Q: What surface does this nanobody cover on the YlxP-like protein from Gracilibacillus?

Target: MVVYAEVELLLYEPYSLKDKRSILSRLKNQLHKQLNVAVSEIDFQDIWQRSRLAIVTVSSSKDISEKIIQQAIDLIDSFLEVERTITNVEVR

Starting nanobody: QVQLQESGGGLVQAGGSLRLSCTTSGFTSSDYDMSWFRQAPGEEREFVGAIYRKSGRTDYADSVKGRFTISRDNAKNTFYLQMNSLKTEDTAVYYCAKPGKSYTSTRAEDYDYWGQGTQVTVSS

Predicted structure:
Amino acid sequence: MVVYAEVELLLYEPYSLKDKRSILSRLKNQLHKQLNVAVSEIDFQDIWQRSRLAIVTVSSSKDISEKIIQQAIDLIDSFLEVERTITNVEVR
Amino acid sequence: QVQLQESGGGLVQAGGSLRLSCTTSGFTSSDYDMSWFRQAPGEEREFVGAIYRKSGRTDYADSVKGRFTISRDNAKNTFYLQMNSLKTEDTAVYYCAKPGKSYTSTRAEDYDYWGQGTQVTVSS
Repeated sequence: MVVYAEVELLLYEPYSLKDKRSILSRLKNQLHKQLNVAVSEIDFQDIWQRSRLAIVTVSSSKDISEKIIQQAIDLIDSFLEVERTITNVEVR
Repeated sequence: QVQLQESGGGLVQAGGSLRLSCTTSGFTSSDYDMSWFRQAPGEEREFVGAIYRKSGRTDYADSVKGRFTISRDNAKNTFYLQMNSLKTEDTAVYYCAKPGKSYTSTRAEDYDYWGQGTQVTVSS
């Protein structure tokens, strides 16, 4: 069962586009280190203060996949440099 | 027990303004995101906008962007929807809603806590 999330982020006053990308790189590395997810920025790549991430996982059950996506959301929320805004999650 | 109560609805002429209130209890308004939805007769509930707990930033559906403003007063545990330049298409029951999951989405099915709604009717 595949669960897909689109997560929008507000980044608190990054100093540059390079700084934004450094913050996102650390976030993606932690997601990959801790969880079985694929993650990519799918919008706002050239905007300092915004990002939209696509996050996906697959497992043997909907409940397991939804739990993994929820763990990814919780990990994102632990980053003080970002605030998660609109988040849409769907089963595919 | 989480409770939400909308007020401020009524009849208004097109081009007019109206401010809705959402008074909350059973939680602290600064700890949660909050969203506004609306439902026209025979339609599903439609996302109107949201306010985020950390920044106070707001997002809006395209149909209301530039005309509606969401704000909050944490001392009163109250959220507001300021509606300006109202159109007959804005006629609906307006709801405030709190997510049941840990995230704020544009889908009504992701919200477990709803007010009873307040009717807004925009006449031409």

A: It covers mainly a strand running from target Val82 to Glu90, along with neighboring Leu10 and Tyr12 and the helix residues Gln70 and Ile73. The binder reaches it chiefly through its CDR2 and CDR3 loops. Numbering is sequential along each chain, not by an antibody scheme. All structures and outcomes here are computed predictions, not assay measurements.

Q: The start is our incumbent, the design to beat. How does Ser105→Leu in CDR3 fare?

A: It is strongly disfavored by the calculation. Binder Ser105 only grazes target Thr87 and Asn88, yet with leucine the nanobody cannot be placed reliably. There may be little room for bulk here.

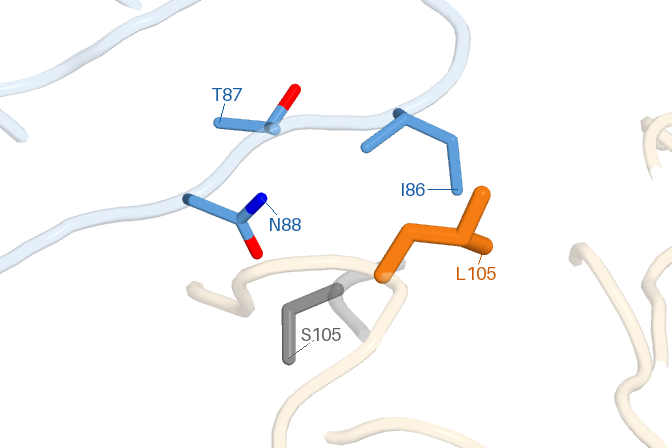
Ser105→Leu laid onto the incumbent's pose, with the old side chain gray, the new one orange, and target Ile86, Thr87 and Asn88 blue. In every panel, a dashed line is a polar contact in that particular model; a bond that most other predictions lack is treated as absent in the text.

Q: And next door, Thr106→His?

A: That comes out far behind. Binder Thr106 rests against target Ile86 and hydrogen-bonds to Asn88 through both backbone and side chain. The variant has no dependable pose, perhaps because a ring cannot fit where the compact threonine does.

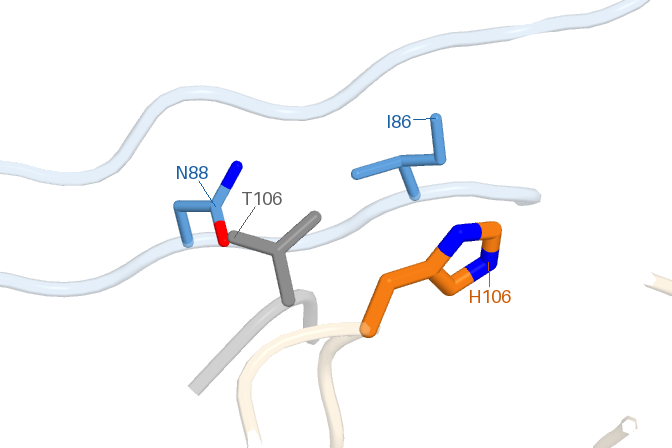
Thr106→His beside target Ile86 and Asn88.

Q: What about Asp59→Val in CDR2, with Ser102→His, Tyr103→Val and Thr104→Leu in CDR3?

A: The calculation heavily disfavors the set. In the incumbent, Ser102 hydrogen-bonds to target Gln70 and Arg84, Tyr103 covers target Ile73, Thr87 and Val89, and Thr104 pairs backbones with target Thr87. Valine would remove a negative charge near target Glu8, but no convincing complex emerges, and no single edit can be blamed.

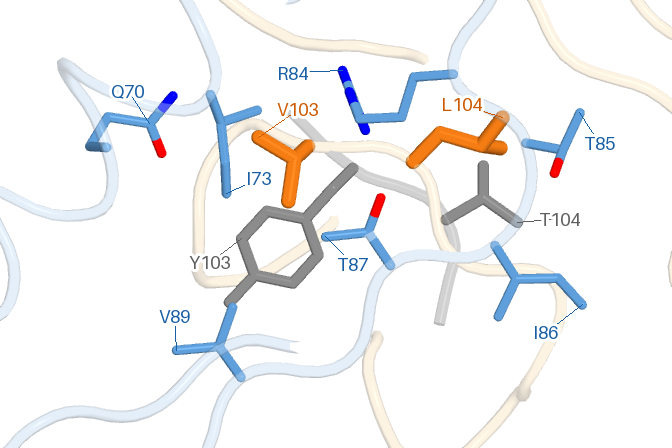
Tyr103→Val and Thr104→Leu near target Ile73, Thr87 and Val89.

Q: Suppose a round combines Tyr52→Arg, Lys54→Glu and Arg57→Pro in CDR2 with Thr106→Tyr?

A: It falls far behind, with its placement uncertain. Binder Tyr52 originally lies on target Thr85 and Ile86, Lys54 on target Tyr12 and Glu83, and Arg57 on target Leu10. A glutamate facing Glu83 could be repelled, though that is only one possible cause.

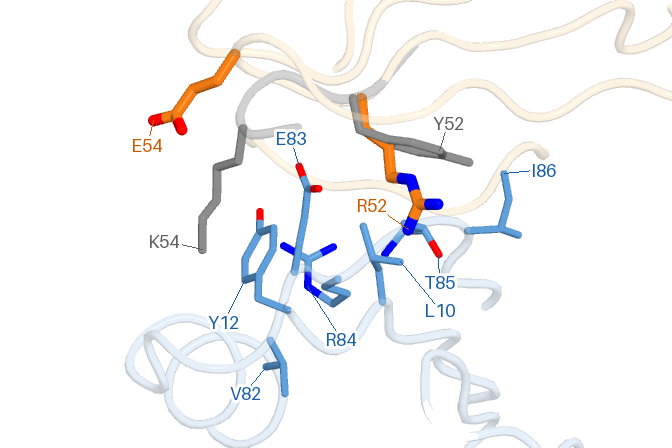
Tyr52→Arg and Lys54→Glu overlaid on the incumbent's pose, by target Tyr12, Glu83, Thr85 and Ile86.

Q: And Tyr52→Leu, Arg53→Ser, Asp59→Phe and Arg107→Trp?

A: These are sharply disfavored too. Binder Arg53 only brushes target Glu83, but the set also replaces the ring at 52 and the arginine at 107 that hydrogen-bonds to the backbone of target Val89. Without a trustworthy pose, the new contacts are unknown.

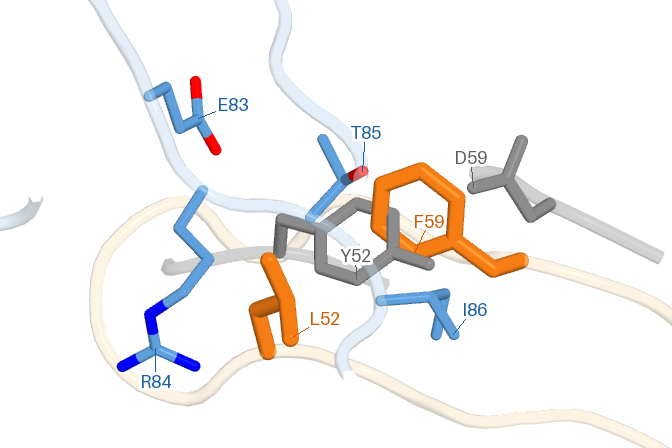
Tyr52→Leu and Asp59→Phe along target Glu83 to Ile86.

Q: How about Ser55→Asp, Asp59→Ser, Tyr103→Thr and Arg107→Tyr?

A: The prediction puts them far behind and settles on no clear complex. Binder Ser55 hydrogen-bonds to target Glu83 through backbone and side chain. Aspartate would set acid against acid, a plausible cost that this round does not isolate.

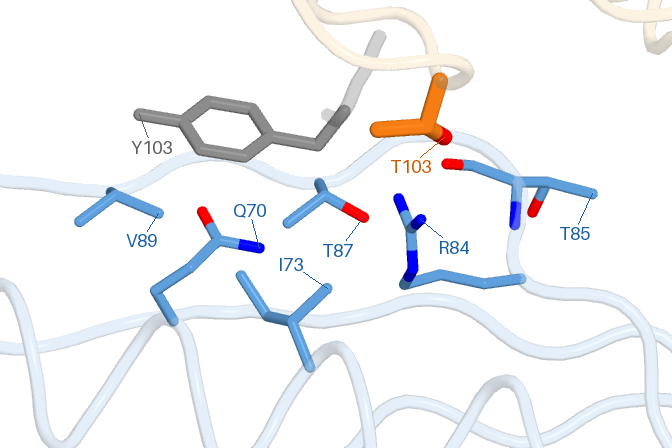
Tyr103→Thr overlaid on the incumbent's pose, near target Ile73, Thr87 and Val89.

Q: What happens with Arg53→Tyr, Tyr103→Phe, Ser105→Ala and Arg107→Thr?

A: The variant trails by a wide margin. The binder gives up two hydroxyls and two positive charges, including the arginine that reaches target Val89. The modelled arrangement is too uncertain to say which change matters.

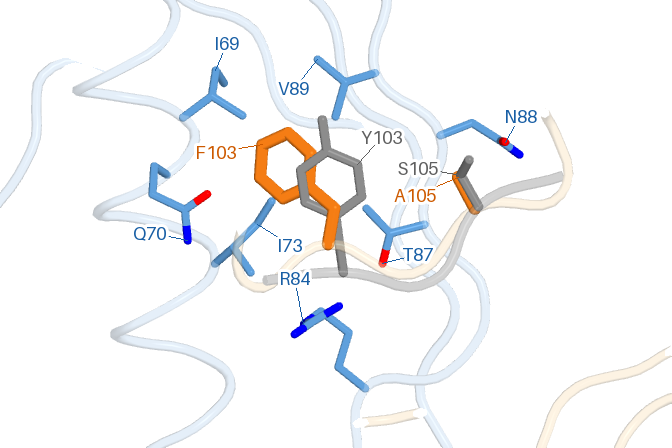
Tyr103→Phe and Ser105→Ala with target Ile73, Thr87, Asn88 and Val89.

Q: And Tyr103→Gln alone?

A: It comes out about level, so the start remains the incumbent. Glutamine still leans on target Thr87 but no longer on Ile73 or Val89, and binder Ser102 loses its hydrogen bond to target Gln70. Those contacts apparently count for less than the structure suggests.

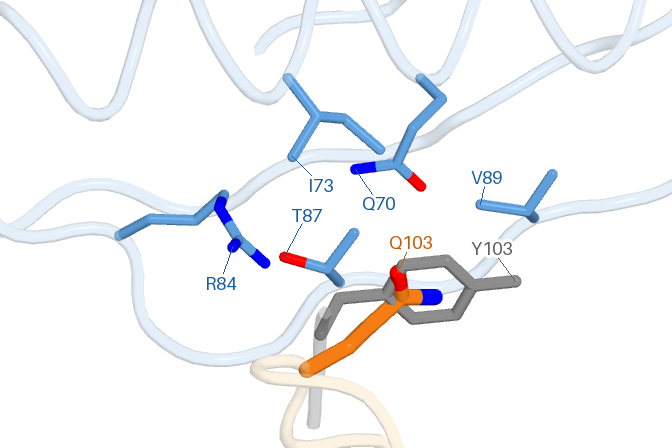
Tyr103→Gln among target Gln70, Ile73, Thr87 and Val89.

Q: What does Arg57→Tyr do?

A: It is favored by the calculation and becomes the incumbent. The binder's arginine touches target Leu10 but holds its positive charge near target Arg50. Tyrosine keeps the Leu10 contact while lying against Arg50 and hydrogen-bonding to it. Trading repulsion for a neutral, polar ring probably explains the gain.

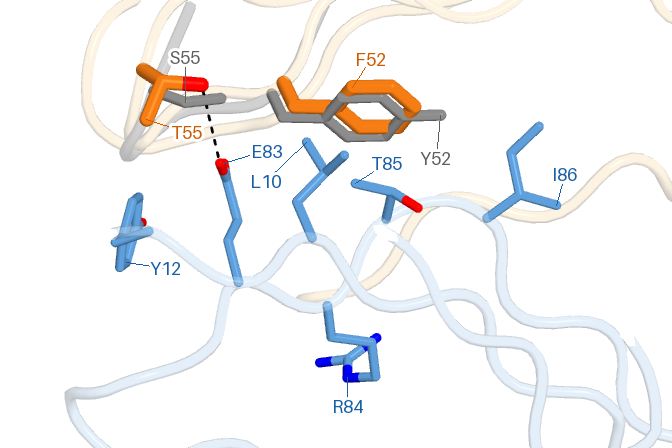
Tyr52→Phe and Ser55→Thr near target Glu83, Thr85 and Ile86.

Q: One variant of the start belongs just before that round: Tyr52→Phe, Ser55→Thr, Asp59→Gly and Ser102→Asn. How does it compare with the start?

A: It lands far behind, without a reliable pose. Both replaced serines make hydrogen bonds, Ser55 to target Glu83 and Ser102 to target Gln70, and larger side chains might disturb them, but the edits cannot be separated. Only Arg57→Tyr is carried forward from these two rounds.

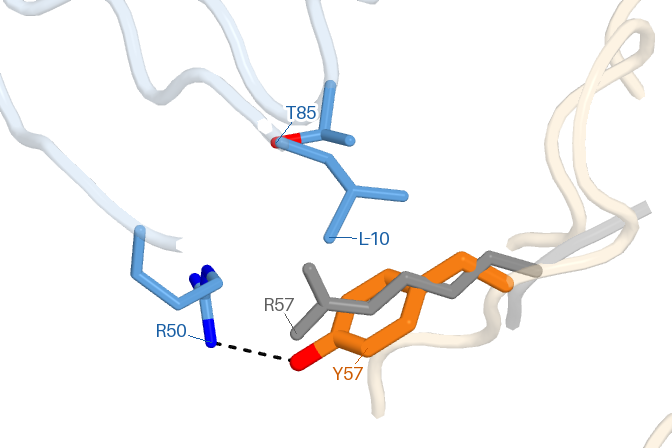
Arg57→Tyr beside target Leu10, Arg50 and Thr85.

Q: With Tyr57 in place, what about Arg107→Glu?

A: The prediction is essentially unchanged, and the edit is not kept. The hydrogen bond to the backbone of target Val89 disappears, glutamate merely skims target Asn88, and binder Tyr57 stops resting on target Arg50. A positive charge at 107 seems dispensable.

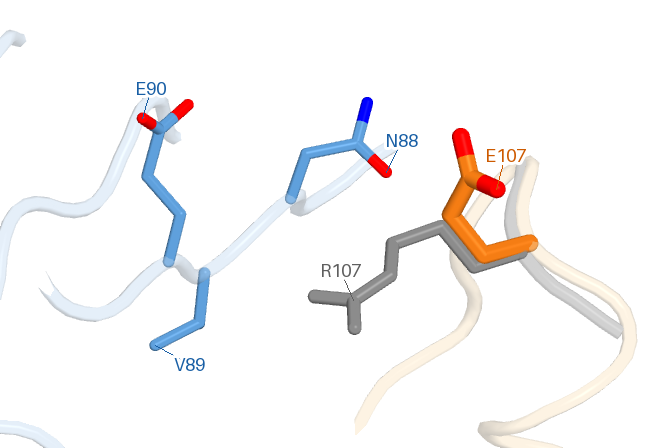
Arg107→Glu near target Asn88, Val89 and Glu90.

Q: And Tyr57→Pro, Asp59→Leu, Tyr103→Phe and Ser105→Thr?

A: That set is strongly disfavored, and the nanobody has no credible placement. It removes the ring that meets target Leu10 and Arg50, as well as binder Asp59, which now touches target Ile86. Proline might also distort CDR2, though its share is unknown.

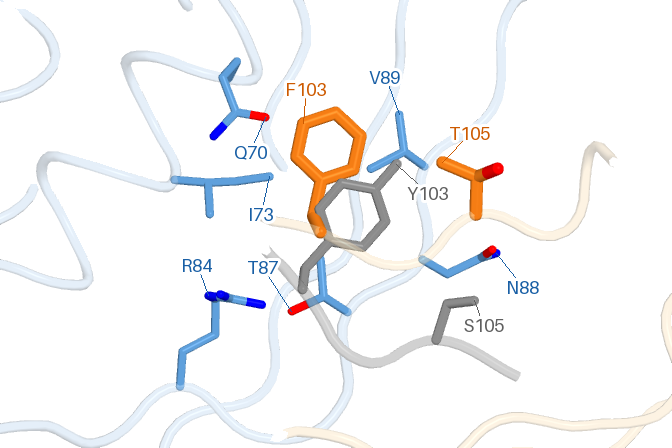
Tyr103→Phe and Ser105→Thr with target Ile73, Thr87, Asn88 and Val89.

Q: How do Tyr52→Phe, Lys54→Arg, Ser105→Thr and Arg107→Tyr fare together?

A: They come out ahead, and all four enter the incumbent. Binder Phe52 stays on target Thr85 and Ile86, without the hydrogen bond that tyrosine makes to the Ile86 backbone in the previous incumbent. Arg54 keeps its hold on target Glu83 and adds Tyr12 and a hydrogen bond to the Val82 backbone. Thr105 hydrogen-bonds to target Asn88, while Tyr107 lies across target Asn88 and Glu90, hydrogen-bonding to the latter.

Elsewhere, binder Tyr57 shifts its packing from target Arg50 to Thr85, Asp59 leaves target Ile86, and binder Asp33 is no longer near the like charge of target Glu83. This round alone cannot assign credit.

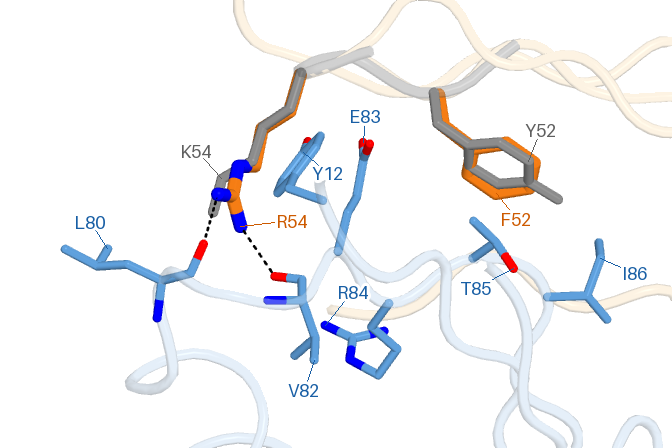
Lys54→Arg and Tyr52→Phe with target Tyr12, Val82, Glu83, Thr85 and Ile86.

Q: What if Phe52→Tyr is then made by itself?

A: It comes out far behind, so Phe52 stays. Tyrosine still covers target Thr85 and Ile86 and even regains the backbone hydrogen bond, while binder Asp59 returns to Ile86 and Tyr57 loses Thr85. Accommodating the hydroxyl may unsettle nearby packing, but the contacts do not clearly explain so large a drop.

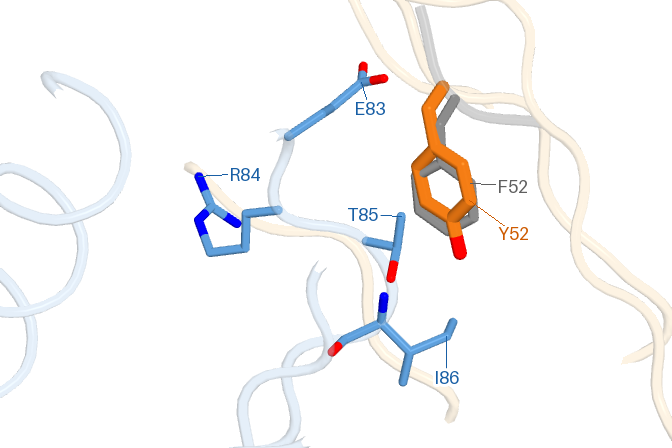
Phe52→Tyr along target Glu83 to Ile86.

Q: And Arg54→Lys?

A: The calculation has no real preference, and Arg54 is retained. Lysine makes the same contacts with target Tyr12, Glu83 and the Val82 backbone, suggesting that either long, positive side chain serves.

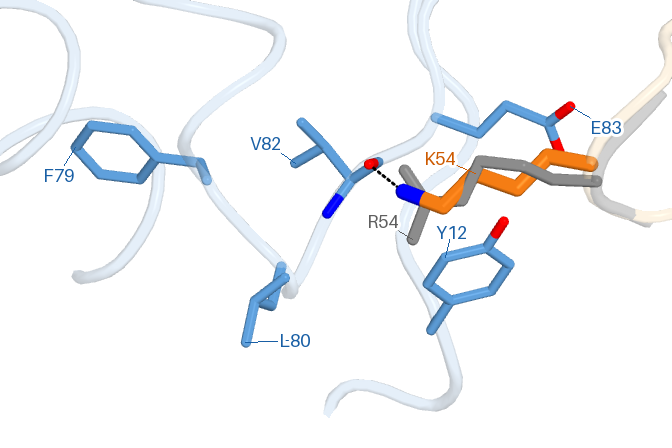
Arg54→Lys beside target Tyr12, Val82 and Glu83.

Q: What about Thr105→Ser?

A: Serine is favored and joins the incumbent. It sits against target Asn88 without threonine's hydrogen bond, so hydrogen bonding does not explain the gain. Together with the leucine result, this suggests a tight spot suited to a small residue.

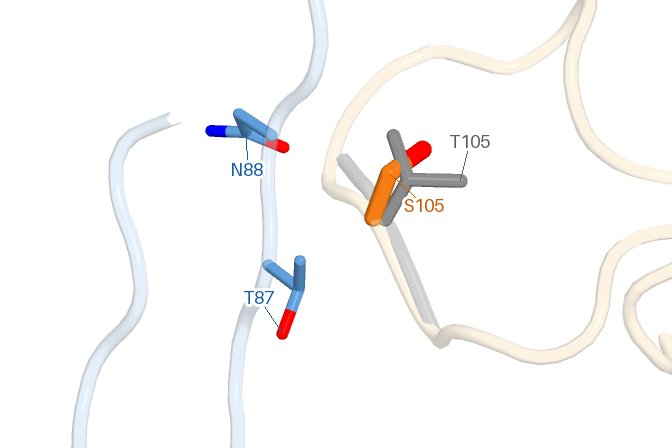
Thr105→Ser next to target Thr87 and Asn88.

Q: And Phe52→Pro?

A: The calculation strongly disfavors it, and the incumbent stands. No reliable complex is predicted, probably because proline cannot replace the aromatic face on target Thr85 and Ile86 and also constrains the backbone.

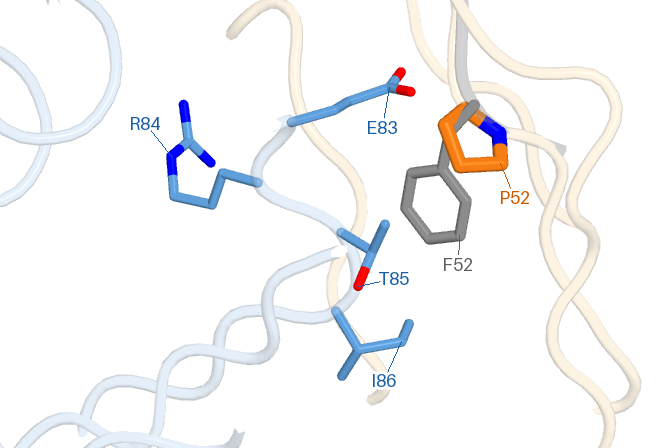
Phe52→Pro overlaid on the incumbent's pose, along target Glu83 to Ile86.

Q: Which design leads overall?

A: The one carrying Tyr52→Phe, Lys54→Arg, Arg57→Tyr and Arg107→Tyr. It comes out far ahead of the start, with a confidently predicted interface.

Its sequence: QVQLQESGGGLVQAGGSLRLSCTTSGFTSSDYDMSWFRQAPGEEREFVGAIFRRSGYTDYADSVKGRFTISRDNAKNTFYLQMNSLKTEDTAVYYCAKPGKSYTSTYAEDYDYWGQGTQVTVSS

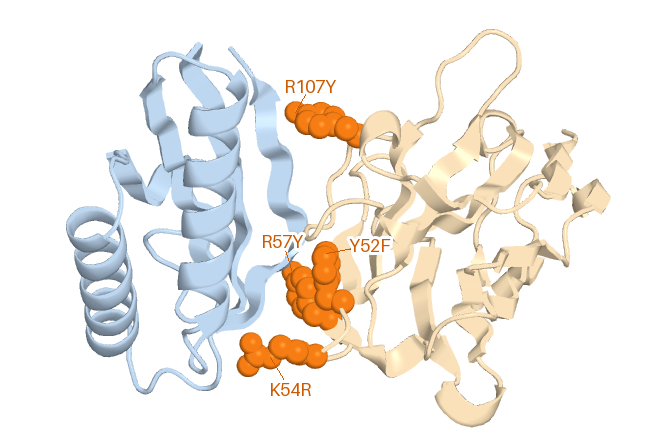
The whole final complex, with the target pale blue, the binder pale orange and side chains that differ from the start as orange spheres.

Q: So what does this target want from a binder?

A: The predictions favor uncharged packing around target Thr85 and Ile86, supplied by binder Phe52, Tyr57, Thr106 and framework Phe47. In this setting, position 52 prefers phenylalanine to tyrosine, and 57, near target Arg50, prefers tyrosine to arginine. Target Glu83 is met by binder Ser55 and either arginine or lysine at 54.

In CDR3, they favor a close fit along the strand, with Thr104 pairing backbones with target Thr87, and a small Ser105 and Thr106 against target Asn88. Positions 103 and 107 look more tolerant, and the contribution of Tyr107 is never isolated. The predictions argue against proline at 52, leucine at 105 and histidine at 106, and against assuming that an extra hydrogen bond improves a design.